A Minibinder Against a Bacillota Prophage Protein

A tryptophan, the only one in the target sequence, sits near the end of a helix, just before a loop rich in glycine and lysine. It is the landmark of our site on a prophage protein from Bacillota.

Target sequence: MAYEVKLTIKGEEIPFKRTETPFFKDTTRALILQQHQVKMWGKKDGPTDEDLMNNEKDVANFASSFFNNQFTAKDFIDGAHSESTIAISKIIDECLGSSDPDDSDKTKSKK

Starting minibinder, 67 residues: SMSMAQEQAYLFLKRMARDLKKIAEKDPSKEGDRRALAAALDAKDLEKAREIVHKNKEALLDYVRSQ

This is the structural model for those sequences.
Amino acid sequence: MAYEVKLTIKGEEIPFKRTETPFFKDTTRALILQQHQVKMWGKKDGPTDEDLMNNEKDVANFASSFFNNQFTAKDFIDGAHSESTIAISKIIDECLGSSDPDDSDKTKSKK
Amino acid sequence: SMSMAQEQAYLFLKRMARDLKKIAEKDPSKEGDRRALAAALDAKDLEKAREIVHKNKEALLDYVRSQ
Repeated sequence: MAYEVKLTIKGEEIPFKRTETPFFKDTTRALILQQHQVKMWGKKDGPTDEDLMNNEKDVANFASSFFNNQFTAKDFIDGAHSESTIAISKIIDECLGSSDPDDSDKTKSKK
Repeated sequence: SMSMAQEQAYLFLKRMARDLKKIAEKDPSKEGDRRALAAALDAKDLEKAREIVHKNKEALLDYVRSQ
């Protein structure tokens, strides 16, 4: 299975790719990110501005690391679009085994 | 209808709903909150979803730390 994220760098849209499924280190990083997300969203009054900035950095560091440092966290922050962050969210889900909740329909697909 | 920031928040909260579902499978006292969080996210009510996450913060942290 191949993973892809697109970033705009110096005005040019560049696709970055990875073919390897998640390693143990990717799962560890995704778990750390999830813990930070629970702490941030679990605040009584919601995330602070500092929380949002730290979250941006954390997601960018995850993305950079997952793609074997083909781009930096700064490159991600500066060049990611909505589709880029959606792609990273799906990768985080895969690392955590958190696709859609288990459906009691026996299978998700018959193919 | 949702902004980009709201879509990102939705994705993060949805993941926490999946975790709460796993928790509720082993702790029936969480079933009400599991259903409420799922319903809030289905309705795109991010404030309600966040409130339920706040209520269950310690259980969610314990779950993540146990992984």

Every structure here, and every gain, loss or tie, is computed rather than measured. The binder starts with its first helix against target Trp41 and the stretch from His81 to Asp100. Its third helix meets the target helix bearing Trp41 and the loop beyond.

We begin with Glu7Tyr, in the binder's first helix, where the glutamate only grazes target Ser82 and Ile86. Does this edit favour or disfavour binding?

Result: It is predicted to do neither. The tyrosine settles against target Ile86, but the added contact seems to be worth little. We keep the starting design.

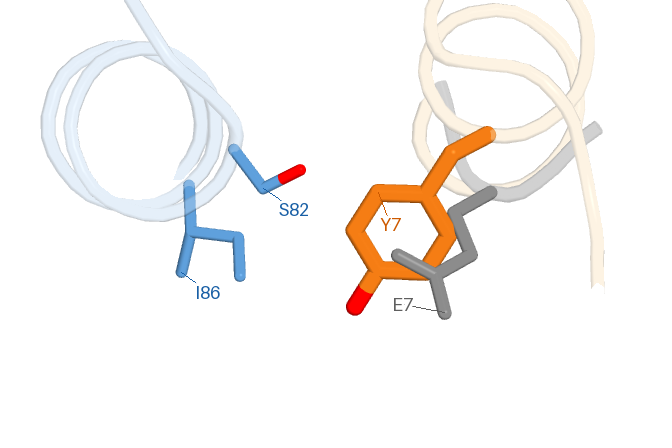
Glu7Tyr, with the old side chain in gray, the new one in orange, and target Ser82 and Ile86 in blue. Here and below, any dashes link polar atoms that lie close in one sampled model; some don't hold up in repeat predictions, and the text doesn't count them.

Ala38Lys changes a residue in the binder's second helix that has no lasting contact with the target. Should we consider it a gain-of-binding variant?

Result: Yes, it gains predicted binding and becomes the best design so far. The lysine does not engage the target either, so the contacts leave this gain unexplained.

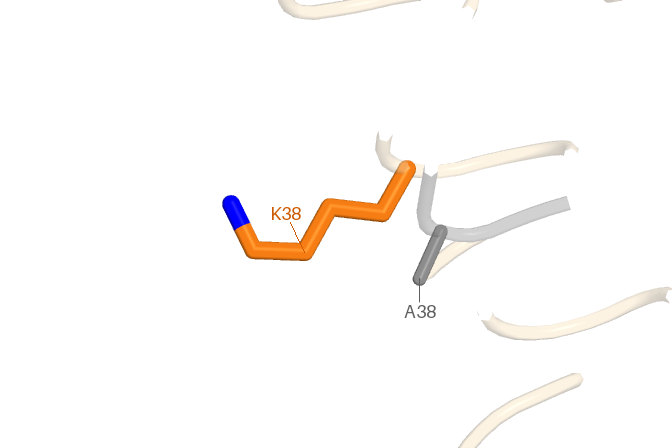
Ala38Lys, with no target residue near enough to be drawn.

This round pairs two edits, Lys14Arg/Gln67Asp. Binder Lys14 has no regular partner on the target, while Gln67, at the chain's end, brushes target Leu31 and Leu96. Does the pair make the binder stickier?

Result: No, it is modelled as less sticky, and we drop both edits. Arg14 finds no partner, and Asp67 keeps only a light touch on target Leu96. A charge beside leucines may be unwelcome, but this round cannot separate the two edits.

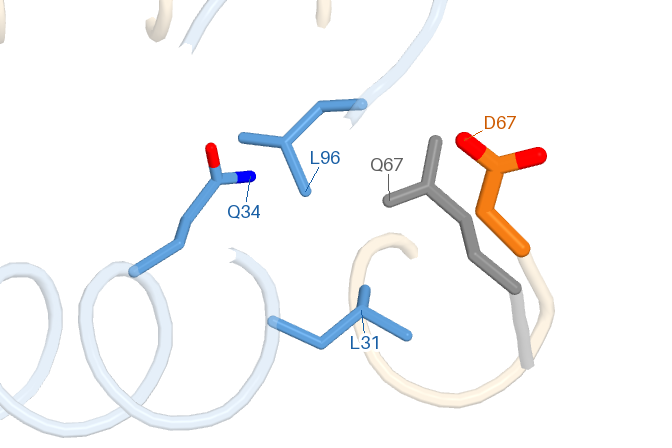
Gln67Asp, with target Leu31, Gln34 and Leu96.

Now take Arg50Val, in the third helix. The arginine lies against target Trp41 and Gly46 and hydrogen-bonds to the backbone of Trp41, Lys43 and Lys44. Is binding preserved, improved or reduced?

Result: Predicted binding is reduced, so the arginine stays. Valine still meets target Trp41, but its side chain cannot donate hydrogen bonds, and losing that hold on the loop is the likely cost. Nearby, binder Phe12 leaves target Val38 and Trp41, while binder Leu13 moves onto Trp41.

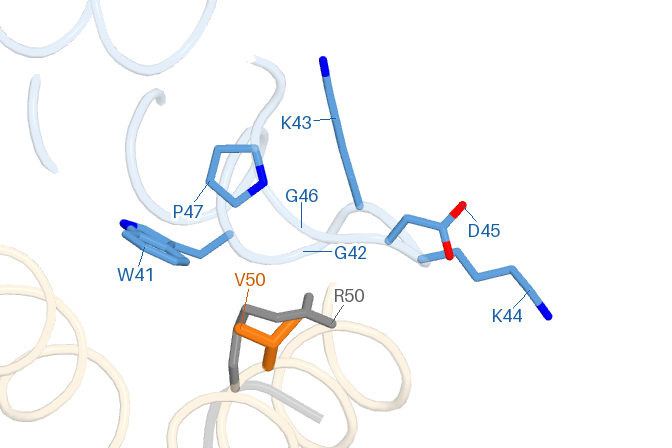
Arg50Val, with the target stretch from Trp41 to Pro47.

In Asp42Glu/Lys57Ala, binder Asp42 in the second helix has no stable target contact, while Lys57 in the third rests on target Lys39 and Gly42. Does the pair favour or disfavour binding?

Result: It disfavours binding in the prediction and is set aside. Glu42 stays out of the interface, and Ala57 only skims target Val38, although binder Met4 picks up target Thr85. Lost packing at position 57 is the likelier cause, though neither edit is tested alone.

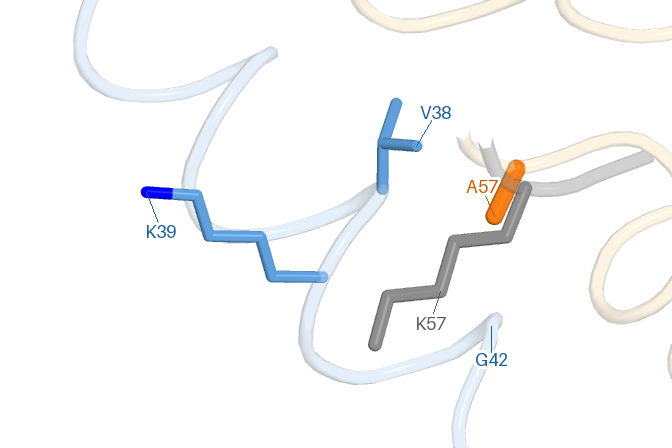
Lys57Ala, with target Val38, Lys39 and Gly42.

Lys57Glu reverses the charge of that same binder lysine, beside target Lys39 and Gly42. Is this a gain-of-binding variant?

Result: No, it loses predicted binding, and we keep the lysine. You might expect a salt bridge to target Lys39, but none appears, and the glutamate packs against Gly42 alone. Lysine's long hydrocarbon stem may matter more here than opposite charges.

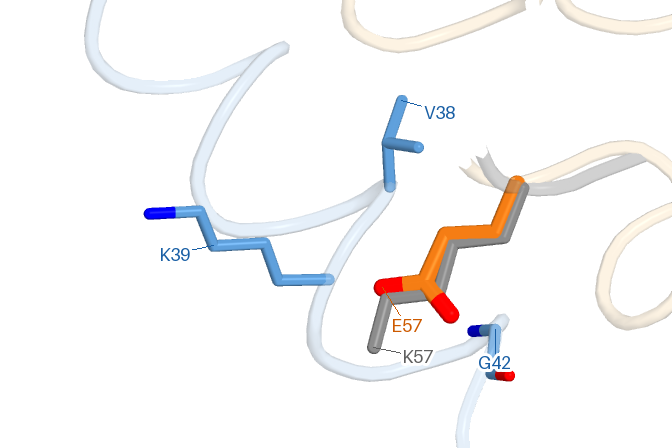
Lys57Glu, beside target Val38, Lys39 and Gly42.

Back in the first helix, Arg18Pro replaces an arginine that forms a salt bridge with target Asp93 and leans on Ser98 and Pro101. Does it make the binder stickier?

Result: No, the binder is expected to be less sticky, so Arg18 remains. Proline retains just a faint contact with target Ser98, and binder Arg50 loses its hydrogen bond to the backbone of target Trp41. The missing salt bridge and shorter reach probably account for the loss.

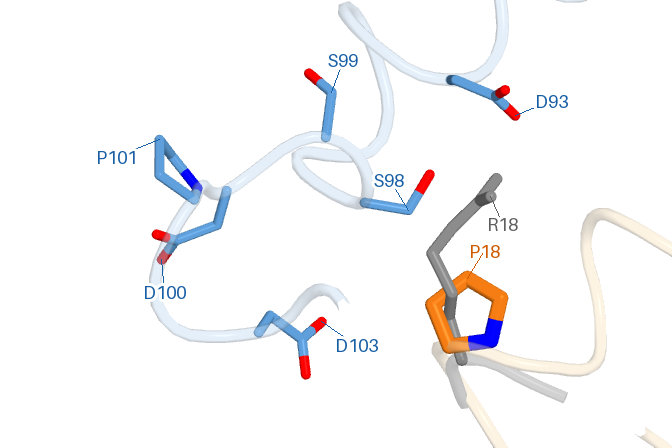
Arg18Pro, with target Asp93, Ser98, Asp100 and Pro101 among its neighbours.

Gln67Asn shortens the binder's terminal residue, which lightly touches target Leu31 and Leu96, by one carbon. Is binding preserved, improved or reduced?

Result: Reduced, by the computed estimate, and the glutamine stays. Asparagine brushes only target Leu96, and binder Glu7 loses its packing against target Ile86. Both aspartate and asparagine fall short of target Leu31, hinting that length matters more than charge, though such faint contacts are thin evidence.

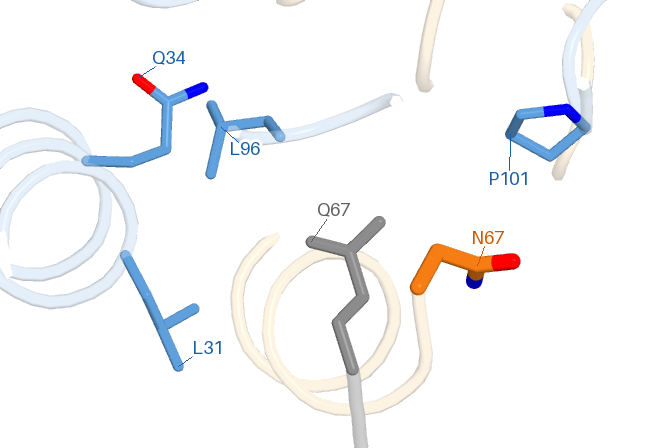
Gln67Asn, with target Leu31, Gln34, Leu96 and Pro101.

Consider Arg15Pro/Val64Ile. Binder Arg15 hydrogen-bonds to target Ser89, lies against Ile92 and forms a salt bridge with Asp93. Binder Val64, in the third helix, sits on target Gln34 and Gln35. Is binding favoured or disfavoured?

Result: Neither, in the prediction, so the best design so far stands. Pro15 touches target Asp93 without the polar bonds, while Ile64 adds target Val38. The binder also shifts, bringing its Leu13 onto target Trp41 and its Met16 onto target Gln37. New packing may offset the lost bonds, but we cannot call either edit neutral alone.

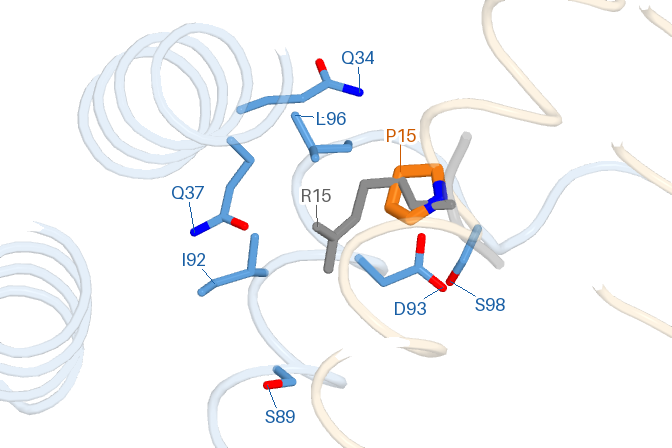
Arg15Pro, with target residues including Gln34, Ser89, Ile92 and Asp93.

Phe12Pro removes a first-helix aromatic ring that presses against target Gln37, Val38 and Trp41. Should it count as a gain-of-binding variant?

Result: Yes, it gains modelled binding, and we carry it forward with Ala38Lys. Proline still meets target Gln37 and Trp41, binder Met16 now reaches both, and binder Arg15 packs against target Gln34. Proline usually strains a helix, but here a smaller residue may let its neighbours settle closer.

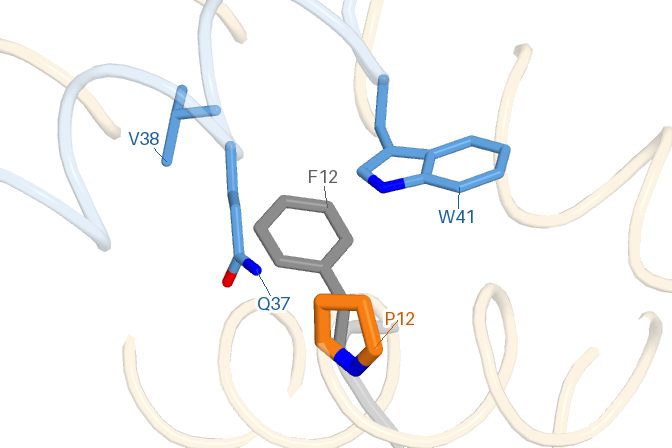
Phe12Pro, with target Gln37, Val38 and Trp41.

Next comes His54Tyr, in the third helix. The histidine lies along target Gly42, Lys43 and Lys44, hydrogen-bonding to the backbone of Gly42 and Lys44. Does tyrosine make the binder stickier?

Result: No, it is predicted to be about equally sticky, and we keep the histidine. Tyrosine covers the same residues without the hydrogen bonds, and binder Leu13 closes on target Trp41. Perhaps the extra packing makes up the difference.

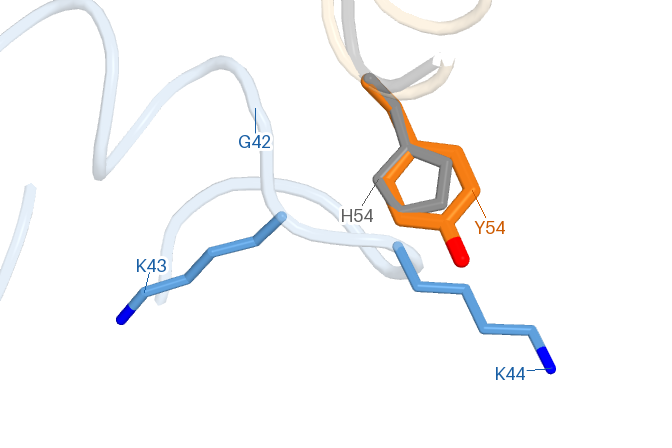
His54Tyr, with target Gly42, Lys43 and Lys44.

Leu13Lys alters a first-helix leucine that, in the best design so far, just reaches target Trp41. Is binding preserved, improved or reduced?

Result: Computed binding is reduced, so the leucine stays. Lysine packs against target Trp41, while binder Arg50 loses that ring and its hydrogen bond to target Lys43, touching target Asp45 instead. The new contact seems to displace a more valuable one.

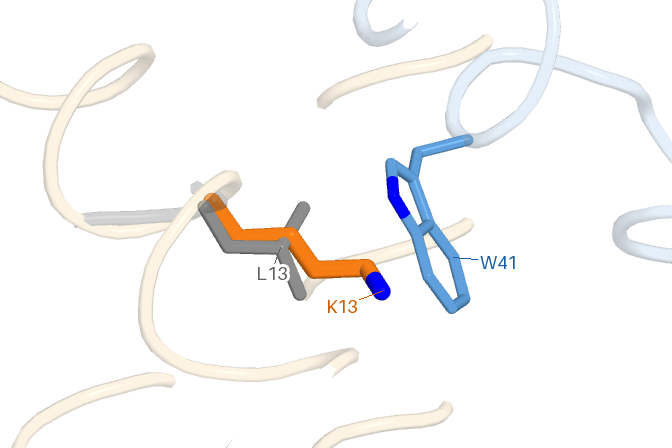
Leu13Lys, next to target Trp41.

Lys57Glu returns, now with Pro12 in the binder. The lysine still rests on target Lys39 and Gly42. In this setting, does the edit favour or disfavour binding?

Result: It again disfavours predicted binding and is dropped. Glutamate only grazes target Val38, Lys39 and Gly42. Binder Leu13 and Arg18 gain contacts with target Trp41 and Asp100 respectively, apparently too little to replace the lysine's packing.

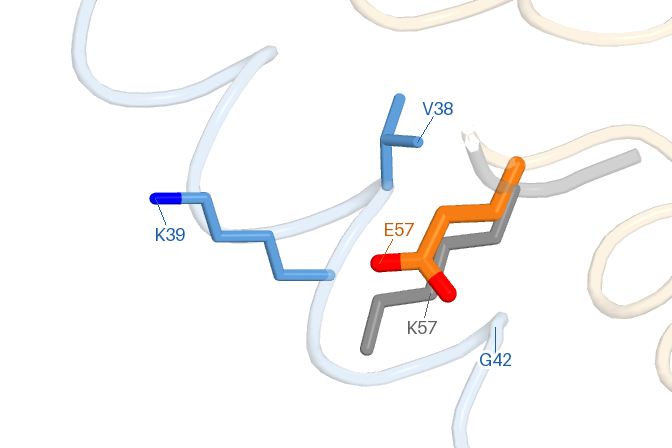
Lys57Glu, with target Val38, Lys39 and Gly42 nearby.

In Glu7Leu/Glu51Gln, two binder acids are replaced. Glu7 at this stage hydrogen-bonds to target Ser82 and lies on Ile86, while Glu51, in the third helix, has no consistent target contact. Is this a gain-of-binding variant?

Result: Yes, it is computed to gain binding, and both edits join the best design so far. Leu7 packs against target Ser82 and Ile86, and Gln51 remains unengaged. Leucine may suit the greasy isoleucine, or shedding negative charge may help. Since tyrosine at position 7 brought no gain and these edits came together, neither gets sole credit.

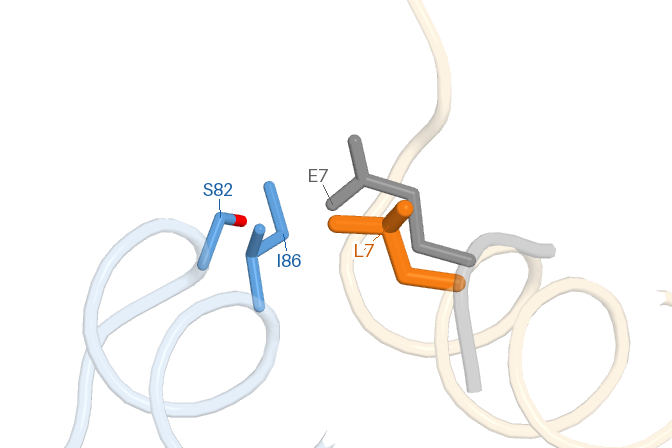
Glu7Leu, with target Ser82 and Ile86.

Now Lys14Arg comes by itself, at a first-helix position that still lacks a target partner. Does it make the binder stickier?

Result: No, it is modelled as about equally sticky and is not kept. Arginine makes only a glancing contact with target Lys111. This points toward Gln67Asp as the cause of the earlier paired loss, although the surrounding design has since changed.

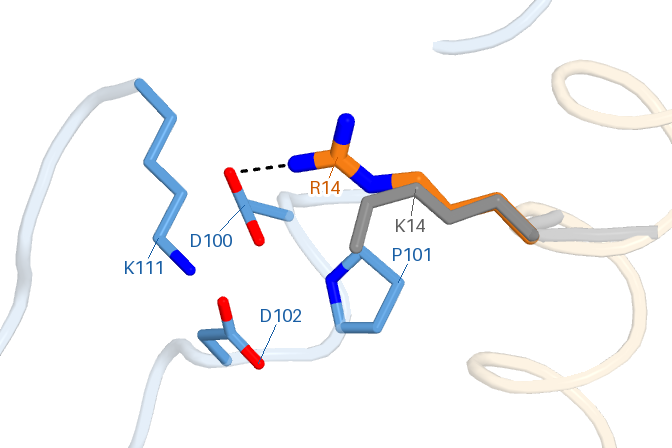
Lys14Arg, with target Asp100, Pro101, Asp102 and Lys111.

Arg50Phe/Leu61Val changes two third-helix residues. Binder Arg50 rests on target Trp41 and Gly46 and hydrogen-bonds to the backbone of Lys43 and Lys44, while binder Leu61 covers target Val38 and Lys39. Is binding preserved, improved or reduced?

Result: Predicted binding is greatly reduced, and neither edit is kept. Phe50 holds only target Trp41, Val61 keeps the leucine's partners, and binder Arg18 gains a hydrogen bond to the backbone of target Ser98. As with Arg50Val, releasing the loop is the likely cost, though the smaller residue at 61 may add to it.

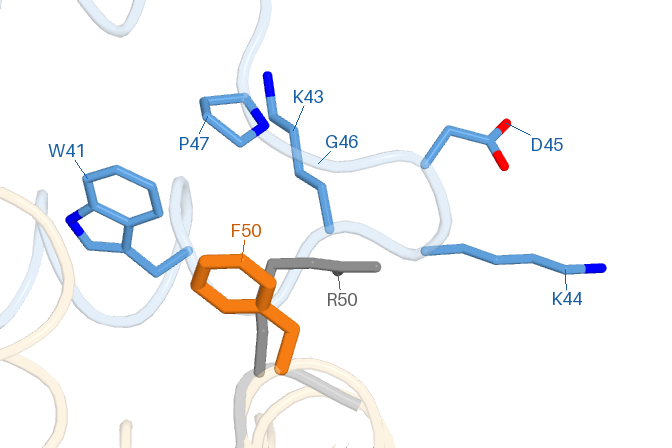
Arg50Phe, with target Trp41 and the loop from Lys43 to Pro47.

The best design overall carries Glu7Leu/Phe12Pro/Ala38Lys/Glu51Gln. It is predicted to bind far better than the start, with a confidently modelled interface.

Its sequence: SMSMAQLQAYLPLKRMARDLKKIAEKDPSKEGDRRALKAALDAKDLEKARQIVHKNKEALLDYVRSQ

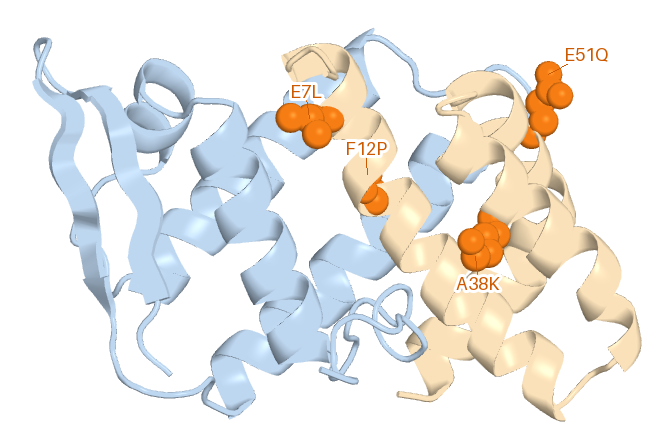
The final complex, with the target in pale blue, the binder in pale orange, and side chains that differ from the start as orange spheres.

So what does this target want from a binder? At target Trp41 and its loop, the predictions favour an arginine at binder position 50, able both to cover the ring and to bond to the backbone. Beside it, histidine or tyrosine serves at 54. Along the adjoining target helix, they favour compact proline over phenylalanine at binder position 12, and a long lysine at 57, with binder Met16, Leu60, Leu61 and Val64 supplying nonpolar packing.

Across the site, they favour binder Arg18 paired with target Asp93. Binder Arg15 shares that partner, though its loss is tolerated alongside Val64Ile. The preferred design also sets Leu7 against target Ile86, together with binder Gln51, and carries binder Lys38 for reasons the contacts do not reveal.

The predictions argue against purely nonpolar side chains at binder position 50, a competing lysine at 13, proline at 18, glutamate and probably alanine at 57, and shorter side chains at 67.